# Editing a minibinder against a phage gp6-like head-tail connector protein

The target was a bacterial phage gp6-like head-tail connector protein.

Target sequence: MQLFLKTPPIQEPLTLEEVKTYLRVSSDQEEEYLSSLITSARAYVENVTGRALLKQQWLMQIKPPYPRASPLIKCERENLEIDLPYPPLLEVESVKTGMQEIPFMIEENKALLPSSFWNKEITMTYWAGYGQTPDSLPPDLKLAVLMATRFFYDHQKVDLPLLRPFKVFRIS

Starting binder: PSVEELKKAHRKAAVKLLMAIANGEGFTIELDPSVPLFDRVDDFLKENEGNPDVEALKAAFEEAMEARAAYEEALQ

Structure prediction before any mutation:
């Protein structure tokens, strides 16, 4: 099974101003670095939780032969059940084998297909996430991204007291 | 290279390491605020020696360690 991010979110869960306020950073000299940390923290939270935070589109490809034991793909009598990674699921846009559309039903974060499509090549596109903008994100997930950003920022700083005797000062 | 250039290189390599952690397939690293990031990653790689899933992480970590060492040496 292969999974590709087809359409990324239009923005990150945090703004530079929110992060600068939280970290008490007043300088504009670190904005590129902080932007990179926000991206890293968001990706980290998505990895650890297994959830899509802001609205994004995935393309999923399933190729035969199907694995005998899969946590994501099961065949139960009448249904081929496919668990869609990165919940919450917003919408399944299409399910196809080659050019043929496959009928499907949705049950929570699962796509239910006719079992006759077992062991066929399936391509799916779907939208996942809590919503389009940061206001849609559950507050505790937004806080988790903020805390991860702070953690990355603090743990990459050089300890100034220990390095003070060796610091090269620049006057600018 | 100047101290400022080495600082930028160190930060760039650190971000690459964070992205390797974040995009890791087949593993998750639990981070602890009481443990320095590089120490936690080093311990994790030792716990996962021989696991092919961590090869990209290991490469990014080695690059980040080299860039940090170069920057720290320039501060002396």
């Amino acid at each position: 099974m292969q999974l590709f991010l087809k359409t990324p979110p239009i923005q990150e869960p945090l703004t530079l101003e929110e992060v600068k306020t939280y970290l008490r950073v007043s300088s504009d000299q670190e904005e590129e670095y902080l932007s990179s940390l926000i991206t890293s923290a968001r990706a980290y939270v998505e990895n650890v939780t297994g959830r899509a935070l802001l609205k994004q589109q995935w393309l999923m490809q399933i190729k035969p032969p199907y694995p005998r034991a899969s946590p994501l793909i099961k065949c139960e009598r009448e249904n081929l059940e496919i668990d869609l990674p990165y919940p919450p699921l917003l919408e399944v846009e299409s399910v196809k084998t080659g050019m043929q559309e496959i009928p499907f039903m949705i049950e929570e974060n699962k796509a239910l297909l006719p079992s006759s499509f077992w062991n066929k090549e399936i391509t799916m596109t779907y939208w996942a996430g809590y919503g389009q903008t940061p206001d849609s994100l559950p507050p505790d997930l937004k806080l988790a991204v903020l805390m991860a950003t702070r953690f990355f920022y603090d743990h990459q700083k050089v300890d100034l007291p220990l390095l003070r005797p060796f610091k090269v000062f620049r006057i600018s | 290279p100047s101290v400022e250039e080495l600082k930028k290189a160190h930060r760039k390599a650190a971000v690459k390491l964070l992205m390797a952690i974040a995009n890791g397939e087949g593993f998750t690293i639990e981070l602890d605020p009481s443990v320095p990031l590089f120490d936690r990653v080093d311990d994790f790689l030792k716990e996962n020696e021989g696991n092919p899933d961590v090869e990209a992480l290991k490469a990014a970590f080695e690059e980040a360690m080299e860039a940090r060492a170069a920057y720290e040496e320039a501060l002396q």

All structures, and every judgment of whether binding rose, fell or held, were computed rather than measured.

## P36N

In the starting binder, the initial baseline, loop residue P36 grazed target H155. Following P36N, the binder was predicted to bind more tightly, and this became the baseline. N36 still only brushed H155, but binder L37 gained packing against target F151, while binder M19 lost target T39. Removing proline's rigidity may have let L37 settle.

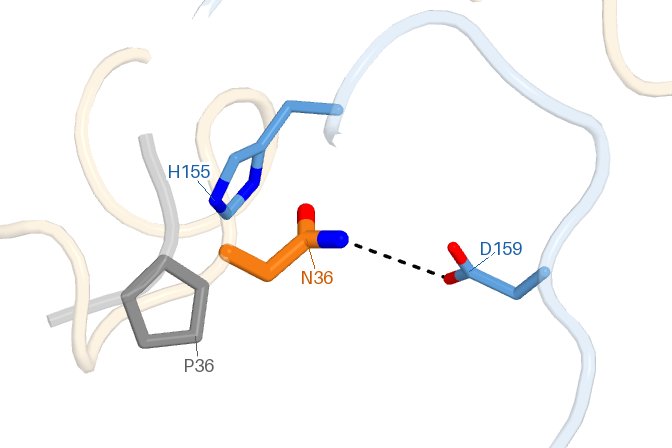
P36N near target H155 and D159, with the old side chain gray, the new one orange and target residues blue. Dashes in these pictures mark polar contacts in a single prediction; a bond that most other predictions lack is treated as absent in the text.

## I29V and L37V

Loop residue I29 made a backbone hydrogen bond to target Y44; binder L37, in helix 2, packed against target F151 and H155, with a backbone bond to H155. The predicted outcome against the baseline was a loss, so neither edit stayed. Both bonds disappeared, and V37 retained only F151. Shorter side chains may have seated these segments less well.

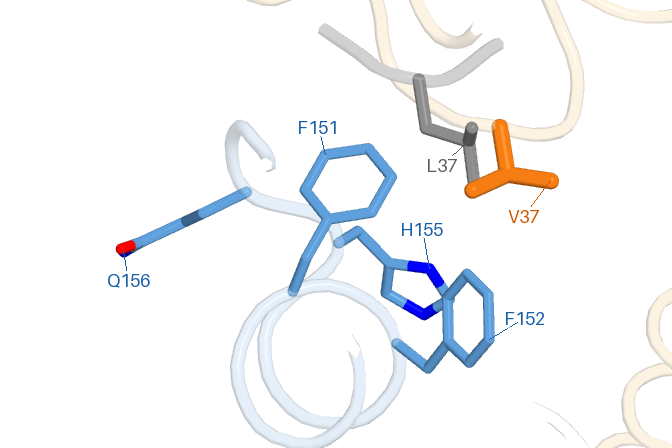
L37V with target F151, F152, H155 and Q156.

## R11K and L75F

R11, in helix 1, formed a salt bridge with target E30 and lay against target Y33; L75, in helix 3, contacted target V158. Predicted recognition was far poorer, and the variant was dropped. No reliable pose emerged. Lysine's narrower hydrogen-bonding options or phenylalanine's bulk could have been responsible.

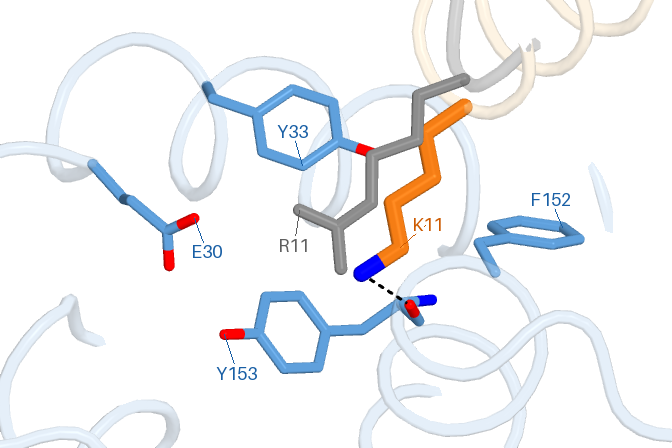
R11K with target E30, Y33, F152 and Y153.

## A14Y and V15L

In helix 1, A14 touched target Q156, and V15 touched target Y33 and S36. The expected effect on affinity was strongly beneficial, making this the baseline. Y14 packed against target F152, H155 and Q156 and hydrogen-bonded to the F152 backbone. L15 additionally reached target L37, and binder L37 gained target F152. Together, the larger side chains probably filled unused space.

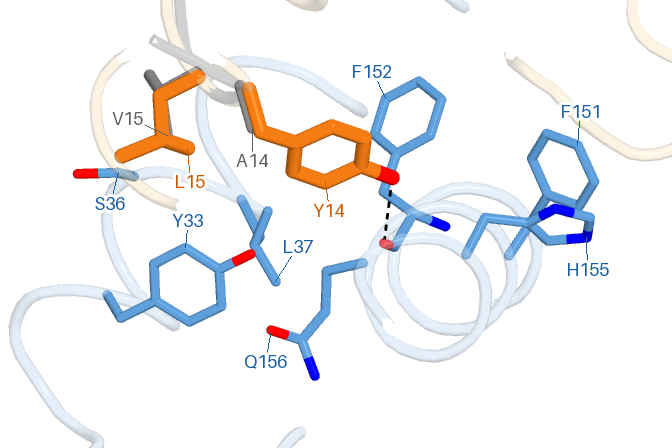
A14Y and V15L with target Y33, S36, L37, F152, H155 and Q156.

## L15V and E30P

L15 rested on target Y33, S36 and L37, while the binder's loop residue E30 skimmed target Y44. The edited binder was predicted to bind about as tightly as the baseline, which stood. V15 lost target L37, and P30 remained peripheral. Binder T28 also lost a hydrogen bond to target N47; the contacts did not explain why these losses were tolerated.

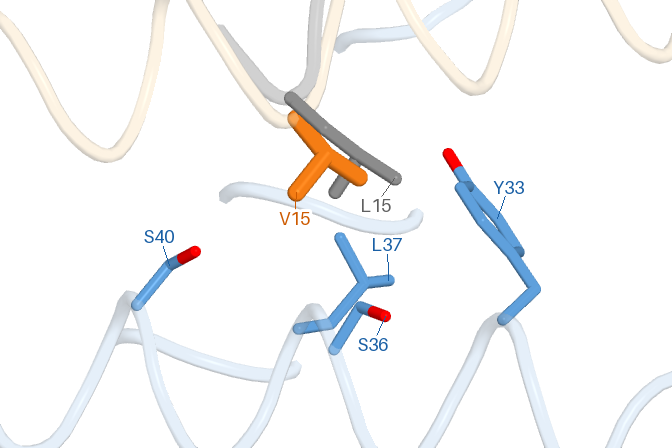
L15V with target Y33, S36, L37 and S40.

## L18M and L31V

L18, in helix 1, contacted target S40 and F152. Loop residue L31 nestled against target Y44, F151 and F152, with a backbone bond to Y44. The computed outcome was a large loss, with no dependable pose, and the baseline held. Flexible methionine or shorter valine may have fitted this aromatic patch poorly.

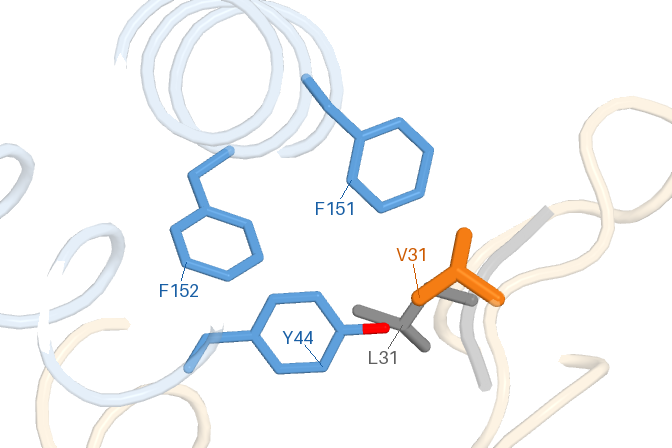
L31V, overlaid on the baseline pose, with target Y44, F151 and F152.

## R11Y and M19N

R11 engaged target E30 and Y33 and now hydrogen-bonded to Q156; M19, in helix 1, lay against target S40. Modelled recognition was much poorer, and the edits were discarded. The binder could not be placed reliably. Tyrosine could not supply the salt bridge, and asparagine is a poor helix former, so either might have contributed.

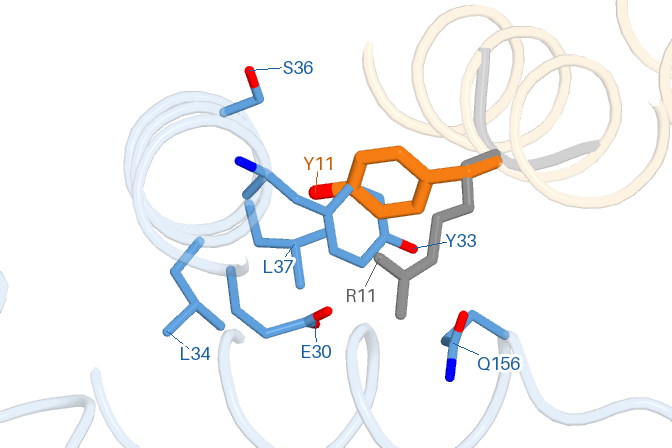
R11Y, overlaid on the baseline pose, with target E30, Y33 and Q156.

## L37K and E72N

Binder L37 covered target F151, F152 and H155, while E72, in helix 3, leaned on target V158. The predicted effect on affinity was strongly detrimental, and neither edit was kept. The pose shifted: K37 retained only F151, N72 had no lasting contact, and backbone bonds from binder G24 and I29 broke. A charge against aromatic rings was a plausible cause.

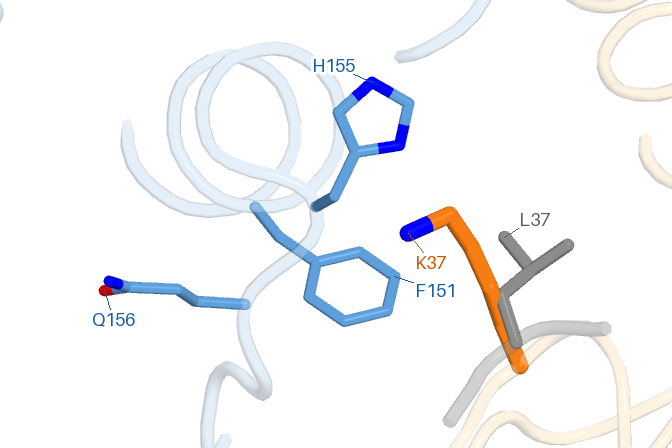
L37K with target F151, H155 and Q156, the old binder overlaid on the new pose.

## I21E and L75F

I21, in helix 1, packed against target Y44, and L75 now only grazed target V158. This binder was expected to bind far less tightly and was set aside. It had no trustworthy pose. Glutamate probably suited the ring poorly, although L75F, never tested alone, remained a suspect.

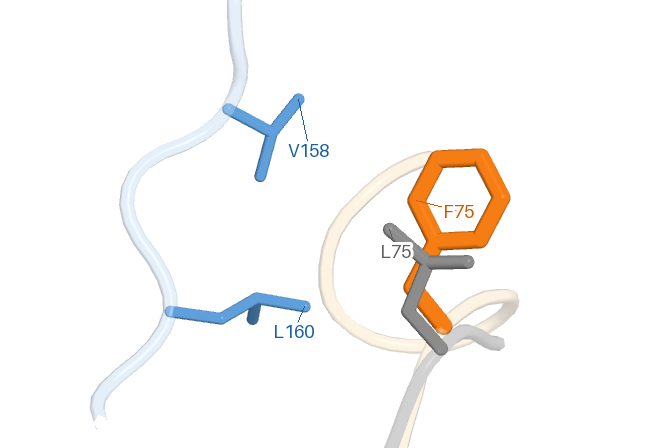
L75F, overlaid on the baseline pose, with target V158 and L160.

## F38Y

F38, in helix 2, brushed target H155. The predicted outcome was roughly a wash, and the baseline remained. Y38 made similarly faint contact, suggesting that its hydroxyl had little to add, while binder T28 lost its bond to target N47.

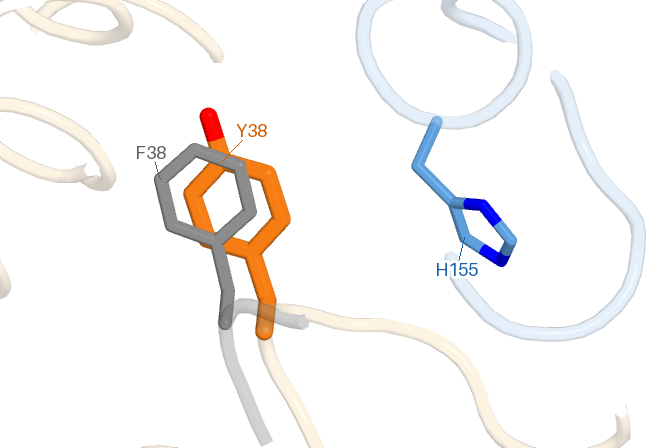
F38Y beside target H155.

## S34G and Y71L

Loop residue S34 had no persistent target contact; Y71, in helix 3, rested on target V158. Predicted recognition was better, and this variant became the baseline. G34 stayed clear of the target, L71 kept V158, and binder T28 traded its hydrogen bond to target N47 for packing. Glycine might have eased the loop, or leucine better matched valine, but the contacts offered no clear explanation.

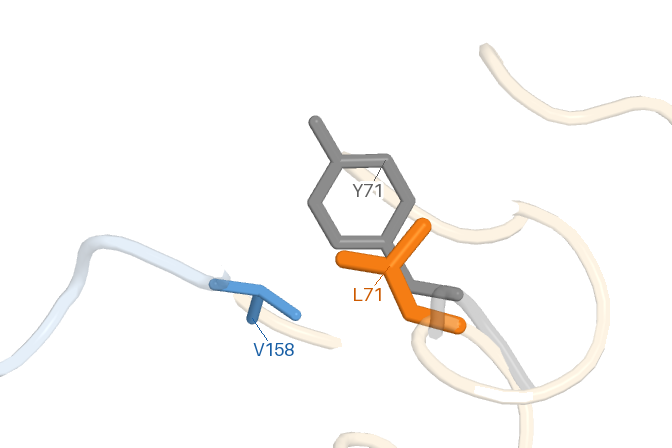
Y71L beside target V158.

## Y14N and L37T

Y14 and binder L37 both lay against target F152 and H155, and both made hydrogen bonds to this region. The expected effect on affinity was severely detrimental, so the baseline stood. No credible pose was found. Smaller, polar side chains presumably left the aromatic surface uncovered.

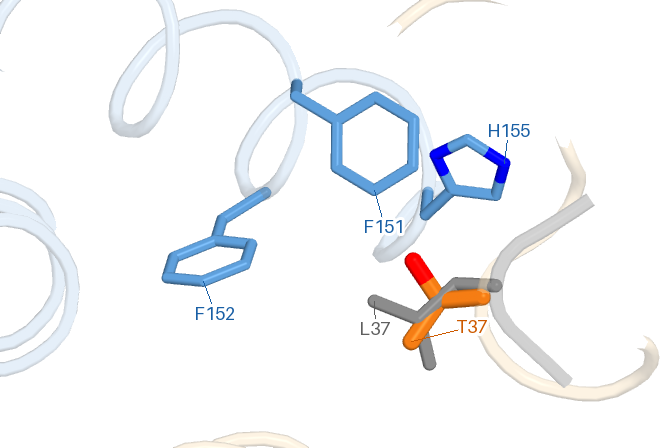
L37T, overlaid on the baseline pose, with target F151, F152 and H155.

## I29K

I29 bonded through its backbone to target Y44. Following I29K, predicted binding was far weaker, and the edit was dropped. The pose moved, K29 merely skimmed target K167, and binder H10, R11 and Y14 all lost contacts with target Q156. Isoleucine's side chain may have helped position the loop, even though the bond came from the backbone.

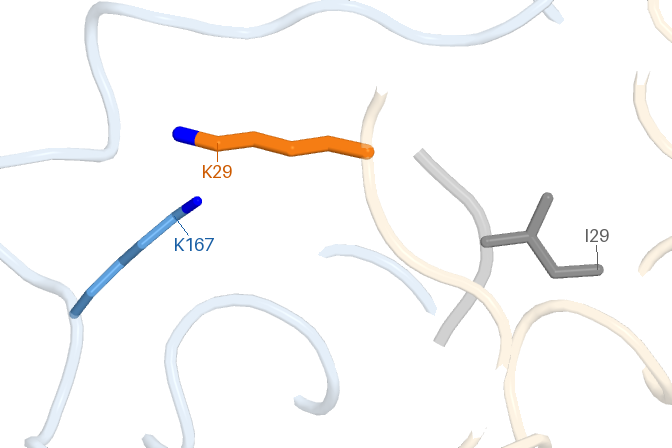
I29K near target K167, the old binder overlaid on the new pose.

## L15R and L31K

L15 contacted target Y33 and S36, and L31 sat among target Y44, F151 and F152. The modelled outcome was a large loss, leaving the baseline in place. The pose was unresolved, possibly because burying either positive charge was costly.

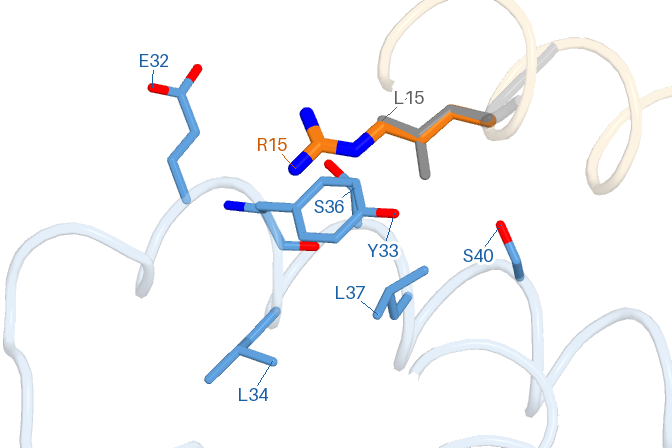
L15R, overlaid on the baseline pose, with target Y33, S36 and L37.

## M19E and A22I

M19 touched target S40. A22, also in helix 1, fitted against target A43 and Y44, with a backbone bond to N47. Predicted recognition was much poorer, and the variant was discarded. The pose shifted, E19 disengaged, and I22 additionally reached S40, while binder L18 lost S40 and I21 lost Y44. Isoleucine may have wedged the helices apart, though glutamate could share responsibility.

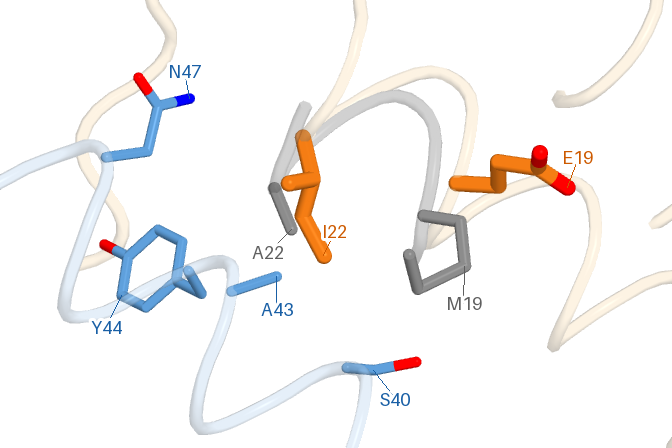
M19E and A22I with target S40, A43, Y44 and N47.

## L15V

L15 lay against target Y33 and S36. The expected effect of this edit alone was detrimental, so leucine stayed. V15 kept those partners, but binder R11 lost its bond to target Q156, and binder Y14 and L37 lost interactions with target H155. Leucine may have steadied its neighbours, although valine had been tolerated alongside E30P on an earlier baseline.

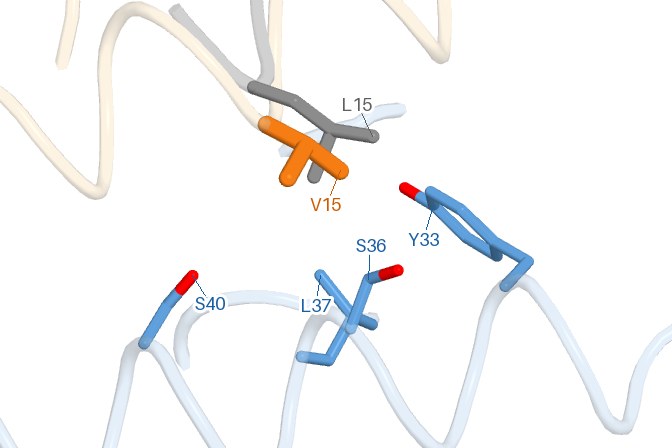
L15V with target Y33, S36, L37 and S40.

## Y14E

Y14 packed against target F152, H155 and Q156 and bonded to the F152 backbone. Following Y14E, the binder was predicted to bind far less tightly, with no convincing pose, and tyrosine was retained. Glutamate presumably replaced neither the ring's packing nor the hydroxyl's hydrogen-bond donation.

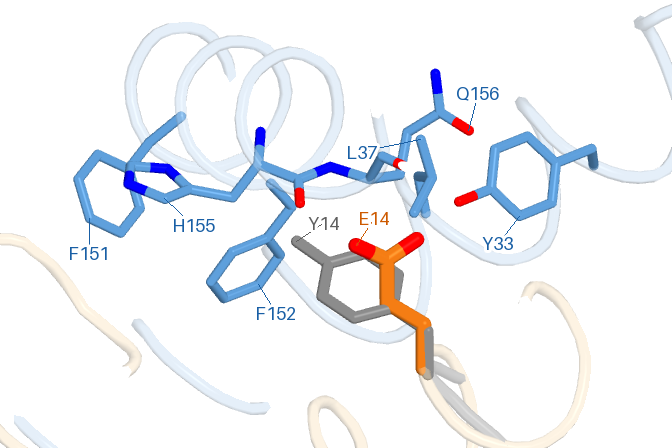
Y14E, overlaid on the baseline pose, with target F152, H155 and Q156.

## N36D

N36 lightly touched target H155. The computed outcome was a loss, and asparagine stayed. D36 touched H155 just as lightly, so the contacts gave no explanation; the added charge may have been unfavourable.

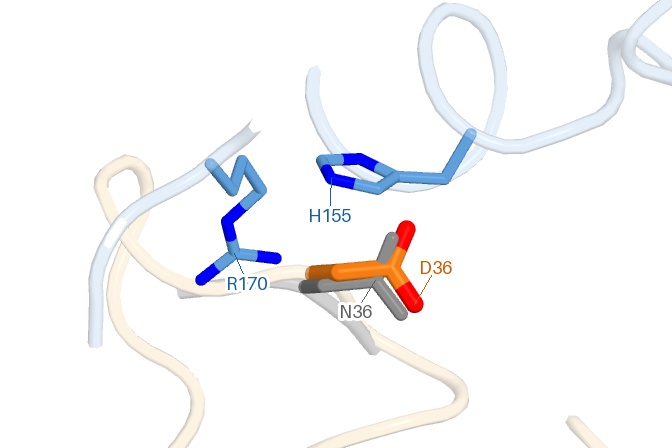
N36D near target H155 and R170.

## The resulting design

The best design carried A14Y, V15L, S34G, P36N and Y71L. It was predicted to bind far better than the start, with a confidently modelled interface.

Final binder: PSVEELKKAHRKAYLKLLMAIANGEGFTIELDPGVNLFDRVDDFLKENEGNPDVEALKAAFEEAMEARAALEEALQ

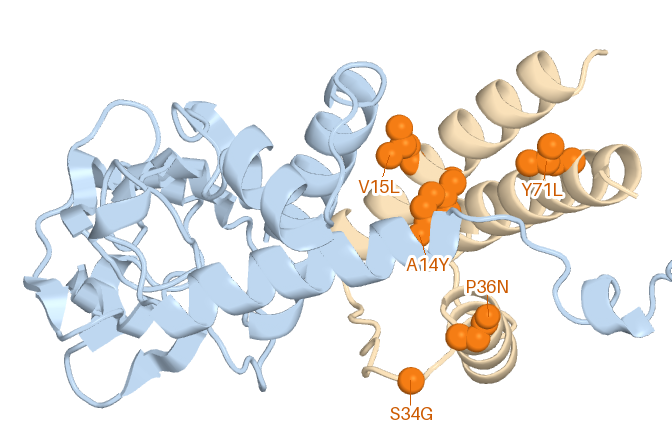
The final complex, with the target pale blue, the binder pale orange and changed side chains as orange spheres.

## What this target wants

The predictions favored hydrophobic coverage of target Y44, F151, F152 and H155 by binder L18, I21, L31 and L37, together with Y14, which supplied both a ring and a hydrogen-bond donor. They also favored R11 opposite target E30, leucine at binder position 15, a small residue at 22, and I29 in the loop whose backbone bonded to Y44. At the edge, N36 was preferred to proline or aspartate, and leucine at 71 sufficed against target V158.

The predictions disfavored charges at binder positions 14 and 29, and variants that shortened L31 or L37 or put charges on the hydrophobic face. Most of those came as paired edits, so individual preferences there remained inferences.